The surface covered by this nanobody lay on a NIPSNAP family containing protein from Actinomycetes. It ran along a helical stretch, through a loop and onto neighbouring strands, mixing hydrophobic side chains with polar and charged ones.

Target sequence: MLYEVREYMVIPGRLSTVIELFNEVTLGLFAKHEMDLVHIGRTWIGQESLNELVYTMRFNDLAEMESKWTAFLQDPEWIAAITAKEADGPLYQSIRRRLLDPGPFDVKAG

Starting nanobody (VHH): QVQLVESGGGLVQAEGSLRLSCLVSGDVLSIYLMGWYRQAPGKQREFVARISSSDRIYYADSVRGRFTISKDNSKKTLYLQMGSLQPEDTAVYYCRLDSFGLYWGQGTQVTVSS

The predicted pose of the binder on its target:
Amino acid sequence: MLYEVREYMVIPGRLSTVIELFNEVTLGLFAKHEMDLVHIGRTWIGQESLNELVYTMRFNDLAEMESKWTAFLQDPEWIAAITAKEADGPLYQSIRRRLLDPGPFDVKAG
Amino acid sequence: QVQLVESGGGLVQAEGSLRLSCLVSGDVLSIYLMGWYRQAPGKQREFVARISSSDRIYYADSVRGRFTISKDNSKKTLYLQMGSLQPEDTAVYYCRLDSFGLYWGQGTQVTVSS
């Protein structure tokens, strides 16, 4: 099991367009490709709070992550959506990624 | 570390042609979308062209029919063939690679004189 934390630094003025892209297309494509979205939110308090969203994906292993992201990124619906949303310029300044191994922590359910 | 290096920019007369190259170097897991953007002085950066790993190609309306995007996977190089250049095409041209992350080149200047 691994978690991928993705931090999207959005170009100023483009955050509403990114939210539209996620709600209209991206979240549906996560479901279509059976990608397990753990949480998503926009940063409320932090250095990048005005122009950042953060989400975490769960995968069984690295091979599943690569396979599912490849299928997502090649999906014609995704490519058409990002091309349309970026007609007026790019959405993202950068995307930061972390891959987390949840072991060896013994986290107990409350 | 992934790096994108653009080349092929320069000064060209109106109606002229240029070919831009973008060399991808470093450890890249996969290359899924590659594209060109441009930024003229005082303007926002704008989309120019994009090619997917399955060779689907998209152009901005302002360059359709004049510019051709292509790639050479064996050389890890993206190209932009620019024809019928006009002064309004003057800009810094940036290569972008969308893999699991997102990477920008530093840009190459294209100047089209009248």

Residues are numbered sequentially along each chain, without an antibody numbering scheme. All structures and changes in binding described here were computed, and none was measured.

At the start, the binder's CDR1 and CDR2 lay against the target's helical stretch between T70 and E86. CDR3 touched that stretch too and reached the target's strands at R6 and I95, while framework residues covered the target's loop residue P90. Each round mutated the best design so far, called the baseline.

## Round 1: S30G and Y32F

The CDR1 mutations S30G and Y32F gave a predicted gain, and both entered the baseline. Y32 had hydrogen-bonded to target T70 and rested against T70 and L73. Phenylalanine, lacking the hydroxyl, gave up the bond but kept the packing and extended it to target Q74. Position 30 had no steady target contact before or after, though glycine may have changed the loop's flexibility. Neither mutation could be credited separately.

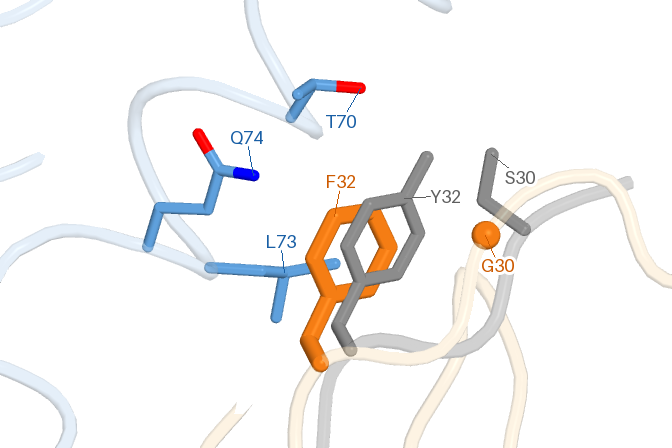
Y32F and S30G with target T70, L73 and Q74, showing old side chains in gray, new ones in orange and target residues in blue. These views use one predicted model apiece and draw its polar contacts as dashes; the text follows the consensus of the predictions, so the two can differ.

## Round 2: F32S and R96Y

Pairing F32S in CDR1 with R96Y in CDR3 caused a large predicted loss. The variant could not be placed reliably on the target, so only the old contacts offered clues. F32 had covered target T70, L73 and Q74, and R96 had formed a salt bridge with target E86. This round alone could not separate the loss of the ring from the loss of the charge.

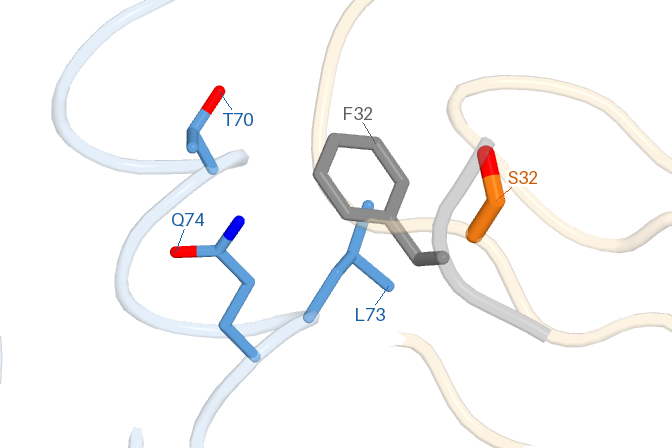
F32S overlaid on the baseline pose, with target T70, L73 and Q74.

## Round 3: G101R

With G101R in CDR3, the design was far inferior by the score. Glycine had only grazed target R97, and the variant had no dependable pose. Arginine may have brought bulk and a like charge too near R97, or the loop may have needed glycine's backbone freedom.

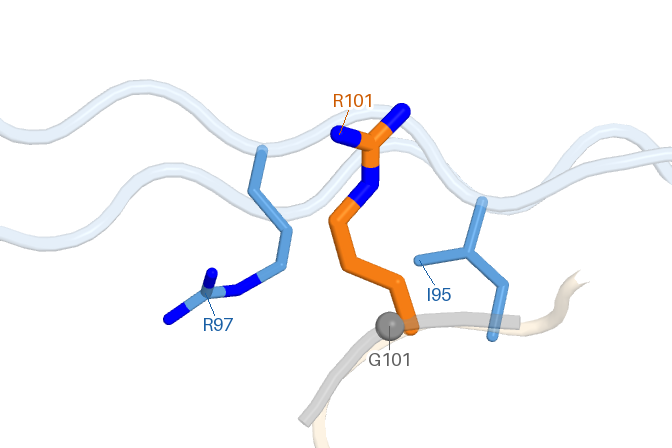
G101R overlaid on the baseline pose, with target I95 and R97.

## Round 4: L33W and L102M

L33W in CDR1 and L102M in CDR3 together produced a large predicted loss. L33 had rested on target I79, and L102 on target Y92 and I95, but the variant's placement was uncertain. Both replacements were hydrophobic, which suggested a problem of size or shape at one or both sites.

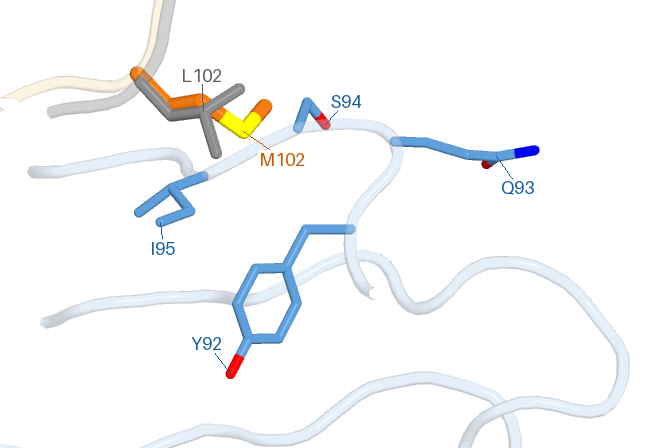
L102M overlaid on the baseline pose, with target Y92, Q93, S94 and I95.

## Round 5: S99D

The CDR3 mutation S99D left predicted binding about the same and was not kept. Serine and aspartate each only brushed target L73, and a new contact between binder F100 and target R97 brought no clear benefit. Position 99 seemed peripheral enough to tolerate a negative charge.

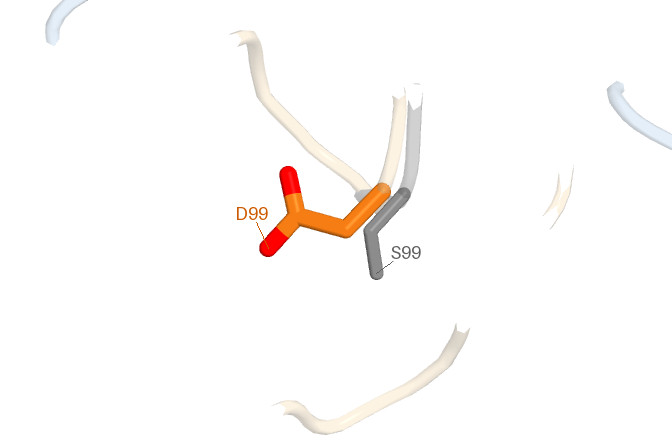
S99D, with no target residue near enough to be drawn.

## Round 6: Y58T

Y58T in CDR2 was inferior to the baseline by the score. The tyrosine had spanned target I79 and T83, about one helical turn apart. The shorter threonine reached only T83, so lost packing against I79 was a likely cause.

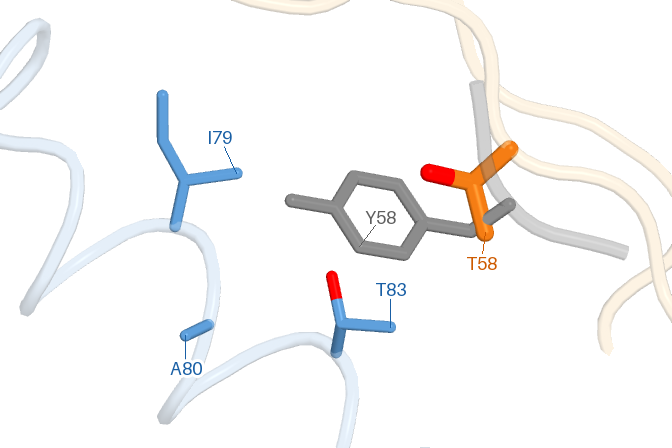
Y58T with target I79, A80 and T83.

## Round 7: R50W and R96I

Combining R50W in CDR2 with R96I in CDR3 led to a large predicted loss, with no trustworthy binding pose. Both arginines had formed salt bridges with target E86, and R50 had also hydrogen-bonded to target T83. Their hydrophobic replacements offered the glutamate no compensating charge, which probably made it costly to cover.

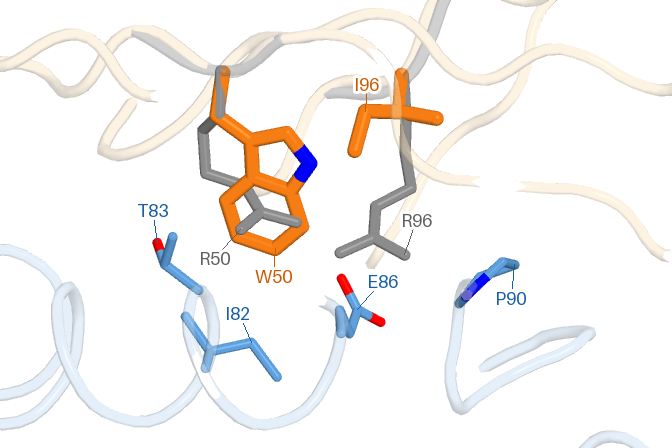
R50W and R96I overlaid on the baseline pose, with target I82, T83, E86 and P90.

## Round 8: R50L

On its own, R50L was far inferior by the score, and the binder's position became uncertain. Leucine could supply neither the salt bridge to target E86 nor the hydrogen bond to target T83. Binder R96 was still present, so one arginine apparently could not do the work of the pair.

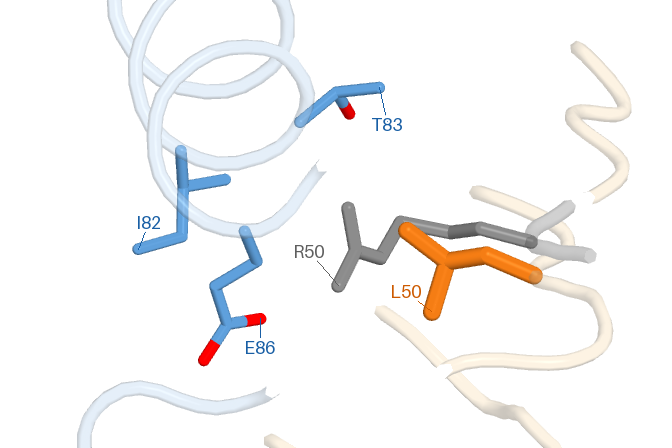
R50L with target I82, T83 and E86.

## Round 9: Y58A

Y58A brought a predicted loss. Alanine lost contact with target I79 and scarcely reached T83. As with threonine, the side chain appeared too small to cover the helical surface that the ring had occupied.

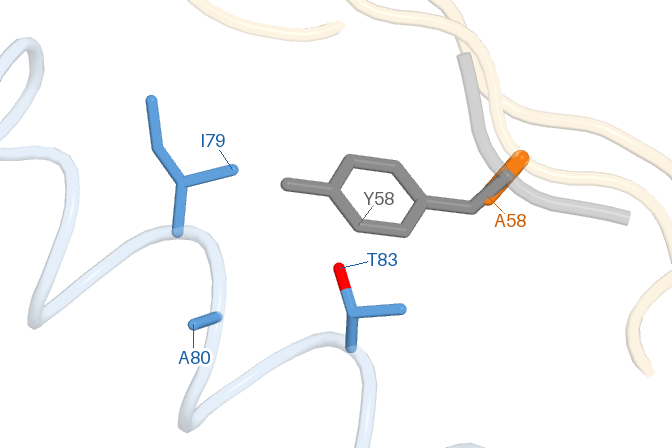
Y58A with target I79, A80 and T83.

## Round 10: Y58N

The Y58N variant was inferior by the score. Where tyrosine had lain across target I79 and T83, asparagine held no steady contact. Small polar and nonpolar replacements had now both fallen short, pointing to the ring's reach and broad face as its useful features.

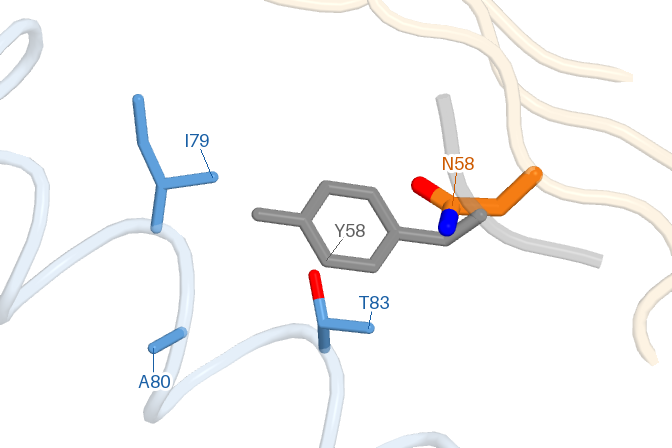
Y58N with target I79, A80 and T83.

## Round 11: L33F

L33F in CDR1 resulted in a large predicted loss. Leucine had sat against target I79, whereas the phenylalanine variant could not be positioned with confidence. The site probably lacked room for a rigid ring, which would also fit the tryptophan result in round 4 without showing that L102M was harmless.

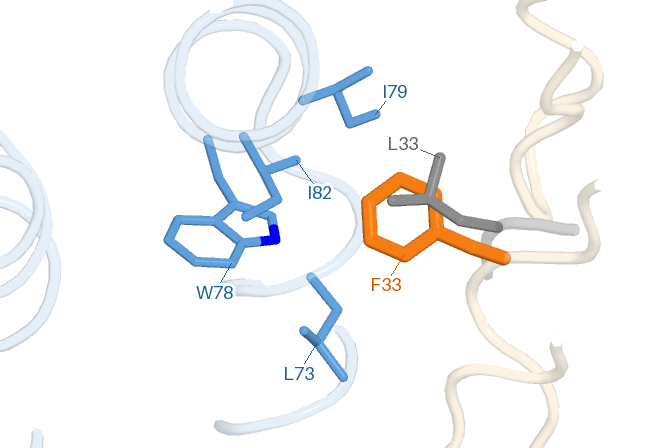
L33F with target L73, W78, I79 and I82.

## Round 12: L33M and R50Y

A design carrying L33M and R50Y was far inferior by the score and yielded no reliable complex. Methionine changed the shape of the side chain that had met target I79, while tyrosine removed a charge that had paired with target E86. Given round 8, losing R50 could have been enough, leaving the effect of methionine unknown.

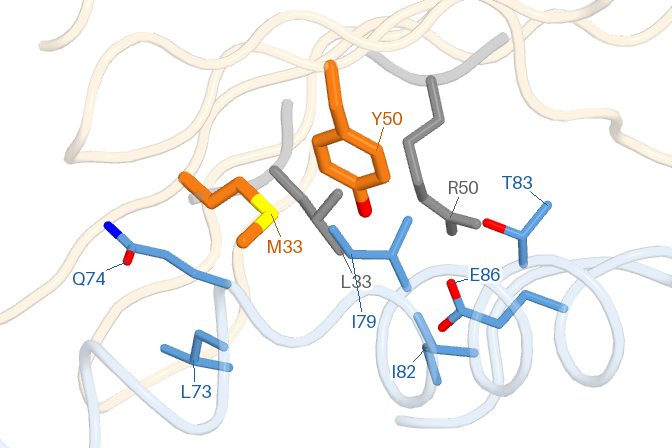
L33M and R50Y with target L73, Q74, I79, I82, T83 and E86.

## Round 13: F32S

F32S alone was about level with the baseline by the score and was not carried forward. Serine gave up packing against target T70 and Q74 but still touched L73 and hydrogen-bonded to its backbone, perhaps an even trade. This tolerance implicated R96Y as the main cause of the loss in round 2.

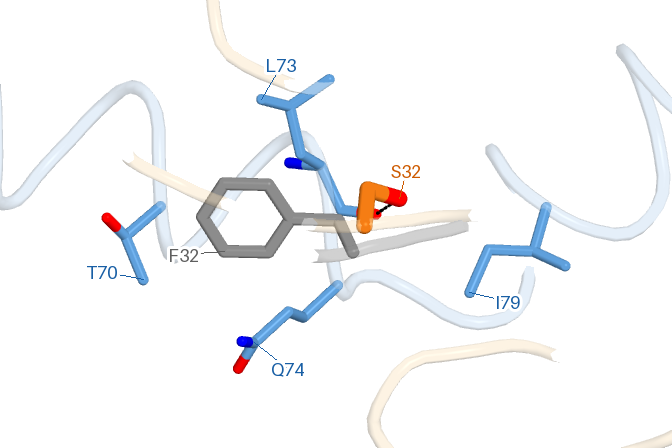
F32S with target T70, L73, Q74 and I79.

## Round 14: L29V and I57T

Together, L29V in CDR1 and I57T in CDR2 made the design superior by the score, and it became the baseline. Position 29 only skimmed target E66 with either side chain, and position 57 had no steady target contact in either form. The contacts did not explain the gain or show which mutation mattered.

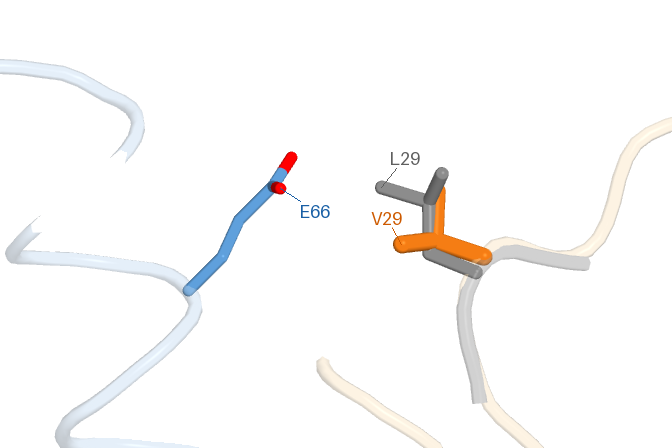
L29V with target E66.

## Round 15: R96H

R96H in CDR3 gave a large predicted loss, leaving the pose unresolved. Histidine is shorter than arginine and mostly uncharged at neutral pH, so it probably could not maintain the salt bridge to target E86. This single mutation supported what the paired changes had suggested about R96.

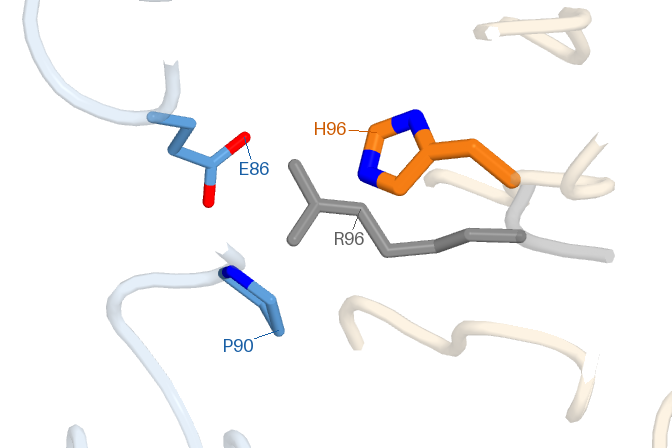
R96H with target E86 and P90.

## Round 16: Y58F and F100V

With Y58F in CDR2 and F100V in CDR3, the design was far inferior by the score and had no convincing placement. F100 had packed against target E66 and W69, with a backbone hydrogen bond to target R6. Y58F preserved the ring that had met target I79 and T83, making the smaller, branched valine the likelier culprit, although neither mutation was tested alone.

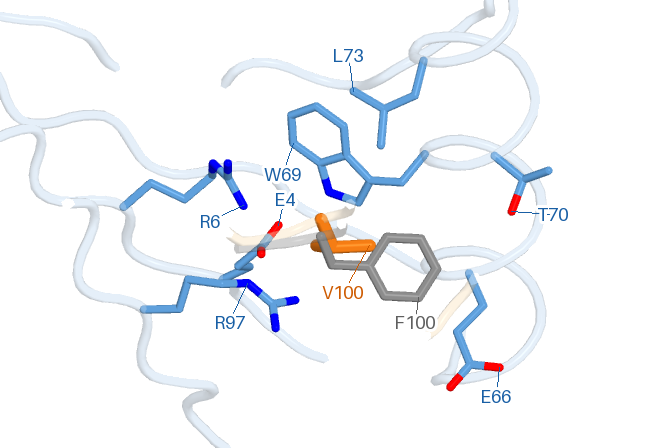
F100V with target residues including R6, E66, W69 and L73.

## Round 17: R50G

R50G incurred a large predicted loss, and no reliable pose emerged. Glycine removed the whole side chain that had engaged target T83 and E86. Every variant lacking R50 had fared badly, whatever the replacement's size, which pointed to arginine's charge and hydrogen bonding.

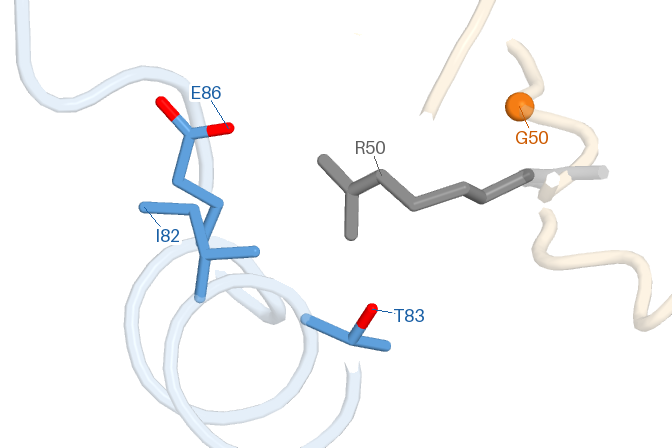
R50G with target I82, T83 and E86.

## Round 18: I31L

I31L in CDR1 yielded a predicted gain and was kept. Neither side chain made steady contact with the target. Elsewhere, binder W104 gained a hydrogen bond to the backbone of target Y92, while binder F47 lost its packing against target T83. A small shift in the binder's seating may have been responsible, but the contacts gave no direct explanation.

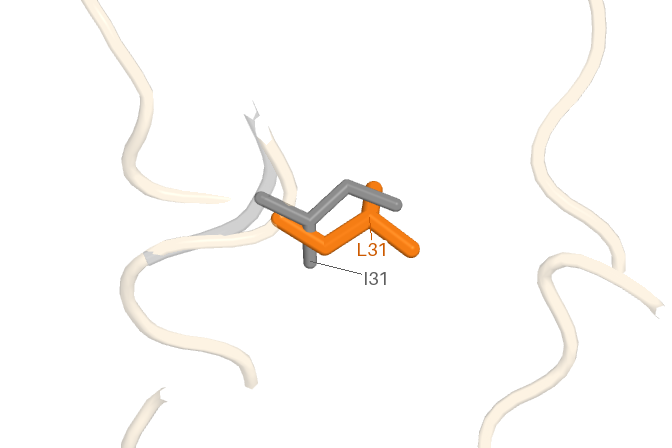
I31L, with no target residue near enough to be drawn.

## The best design and what the predictions favored

The best design came from round 18 and carried L29V, S30G, I31L, Y32F and I57T. It was far superior to the start by the score, with a confidently predicted interface.

Final sequence: QVQLVESGGGLVQAEGSLRLSCLVSGDVVGLFLMGWYRQAPGKQREFVARISSSDRTYYADSVRGRFTISKDNSKKTLYLQMGSLQPEDTAVYYCRLDSFGLYWGQGTQVTVSS

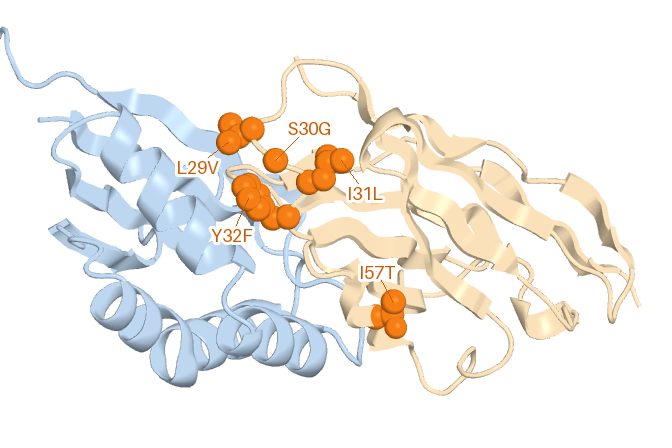
The whole final complex, with the target in pale blue, the binder in pale orange and side chains that differ from the start as orange spheres.

The predicted gains came from modest changes in CDR1 and possibly at binder position 57, mostly at sites with little direct target contact. Binder positions 32 and 99 tolerated serine and aspartate, respectively, without benefit.

Above all, the predictions favored arginines at binder positions 50 and 96, both paired with target E86. Around them, they favored leucine at binder position 33 against target W78 and I79, tyrosine at 58 across target I79 and T83, and, less certainly, phenylalanine at 100 against target E66, W69 and L73. Binder Y37, R45, L102 and W104 completed the interface from target E86 to I95, but their individual requirements were not tested. The changes to avoid in the binder, by these predictions, were replacing R50 or R96, putting an aromatic ring at 33, shrinking 58 and introducing arginine at 101.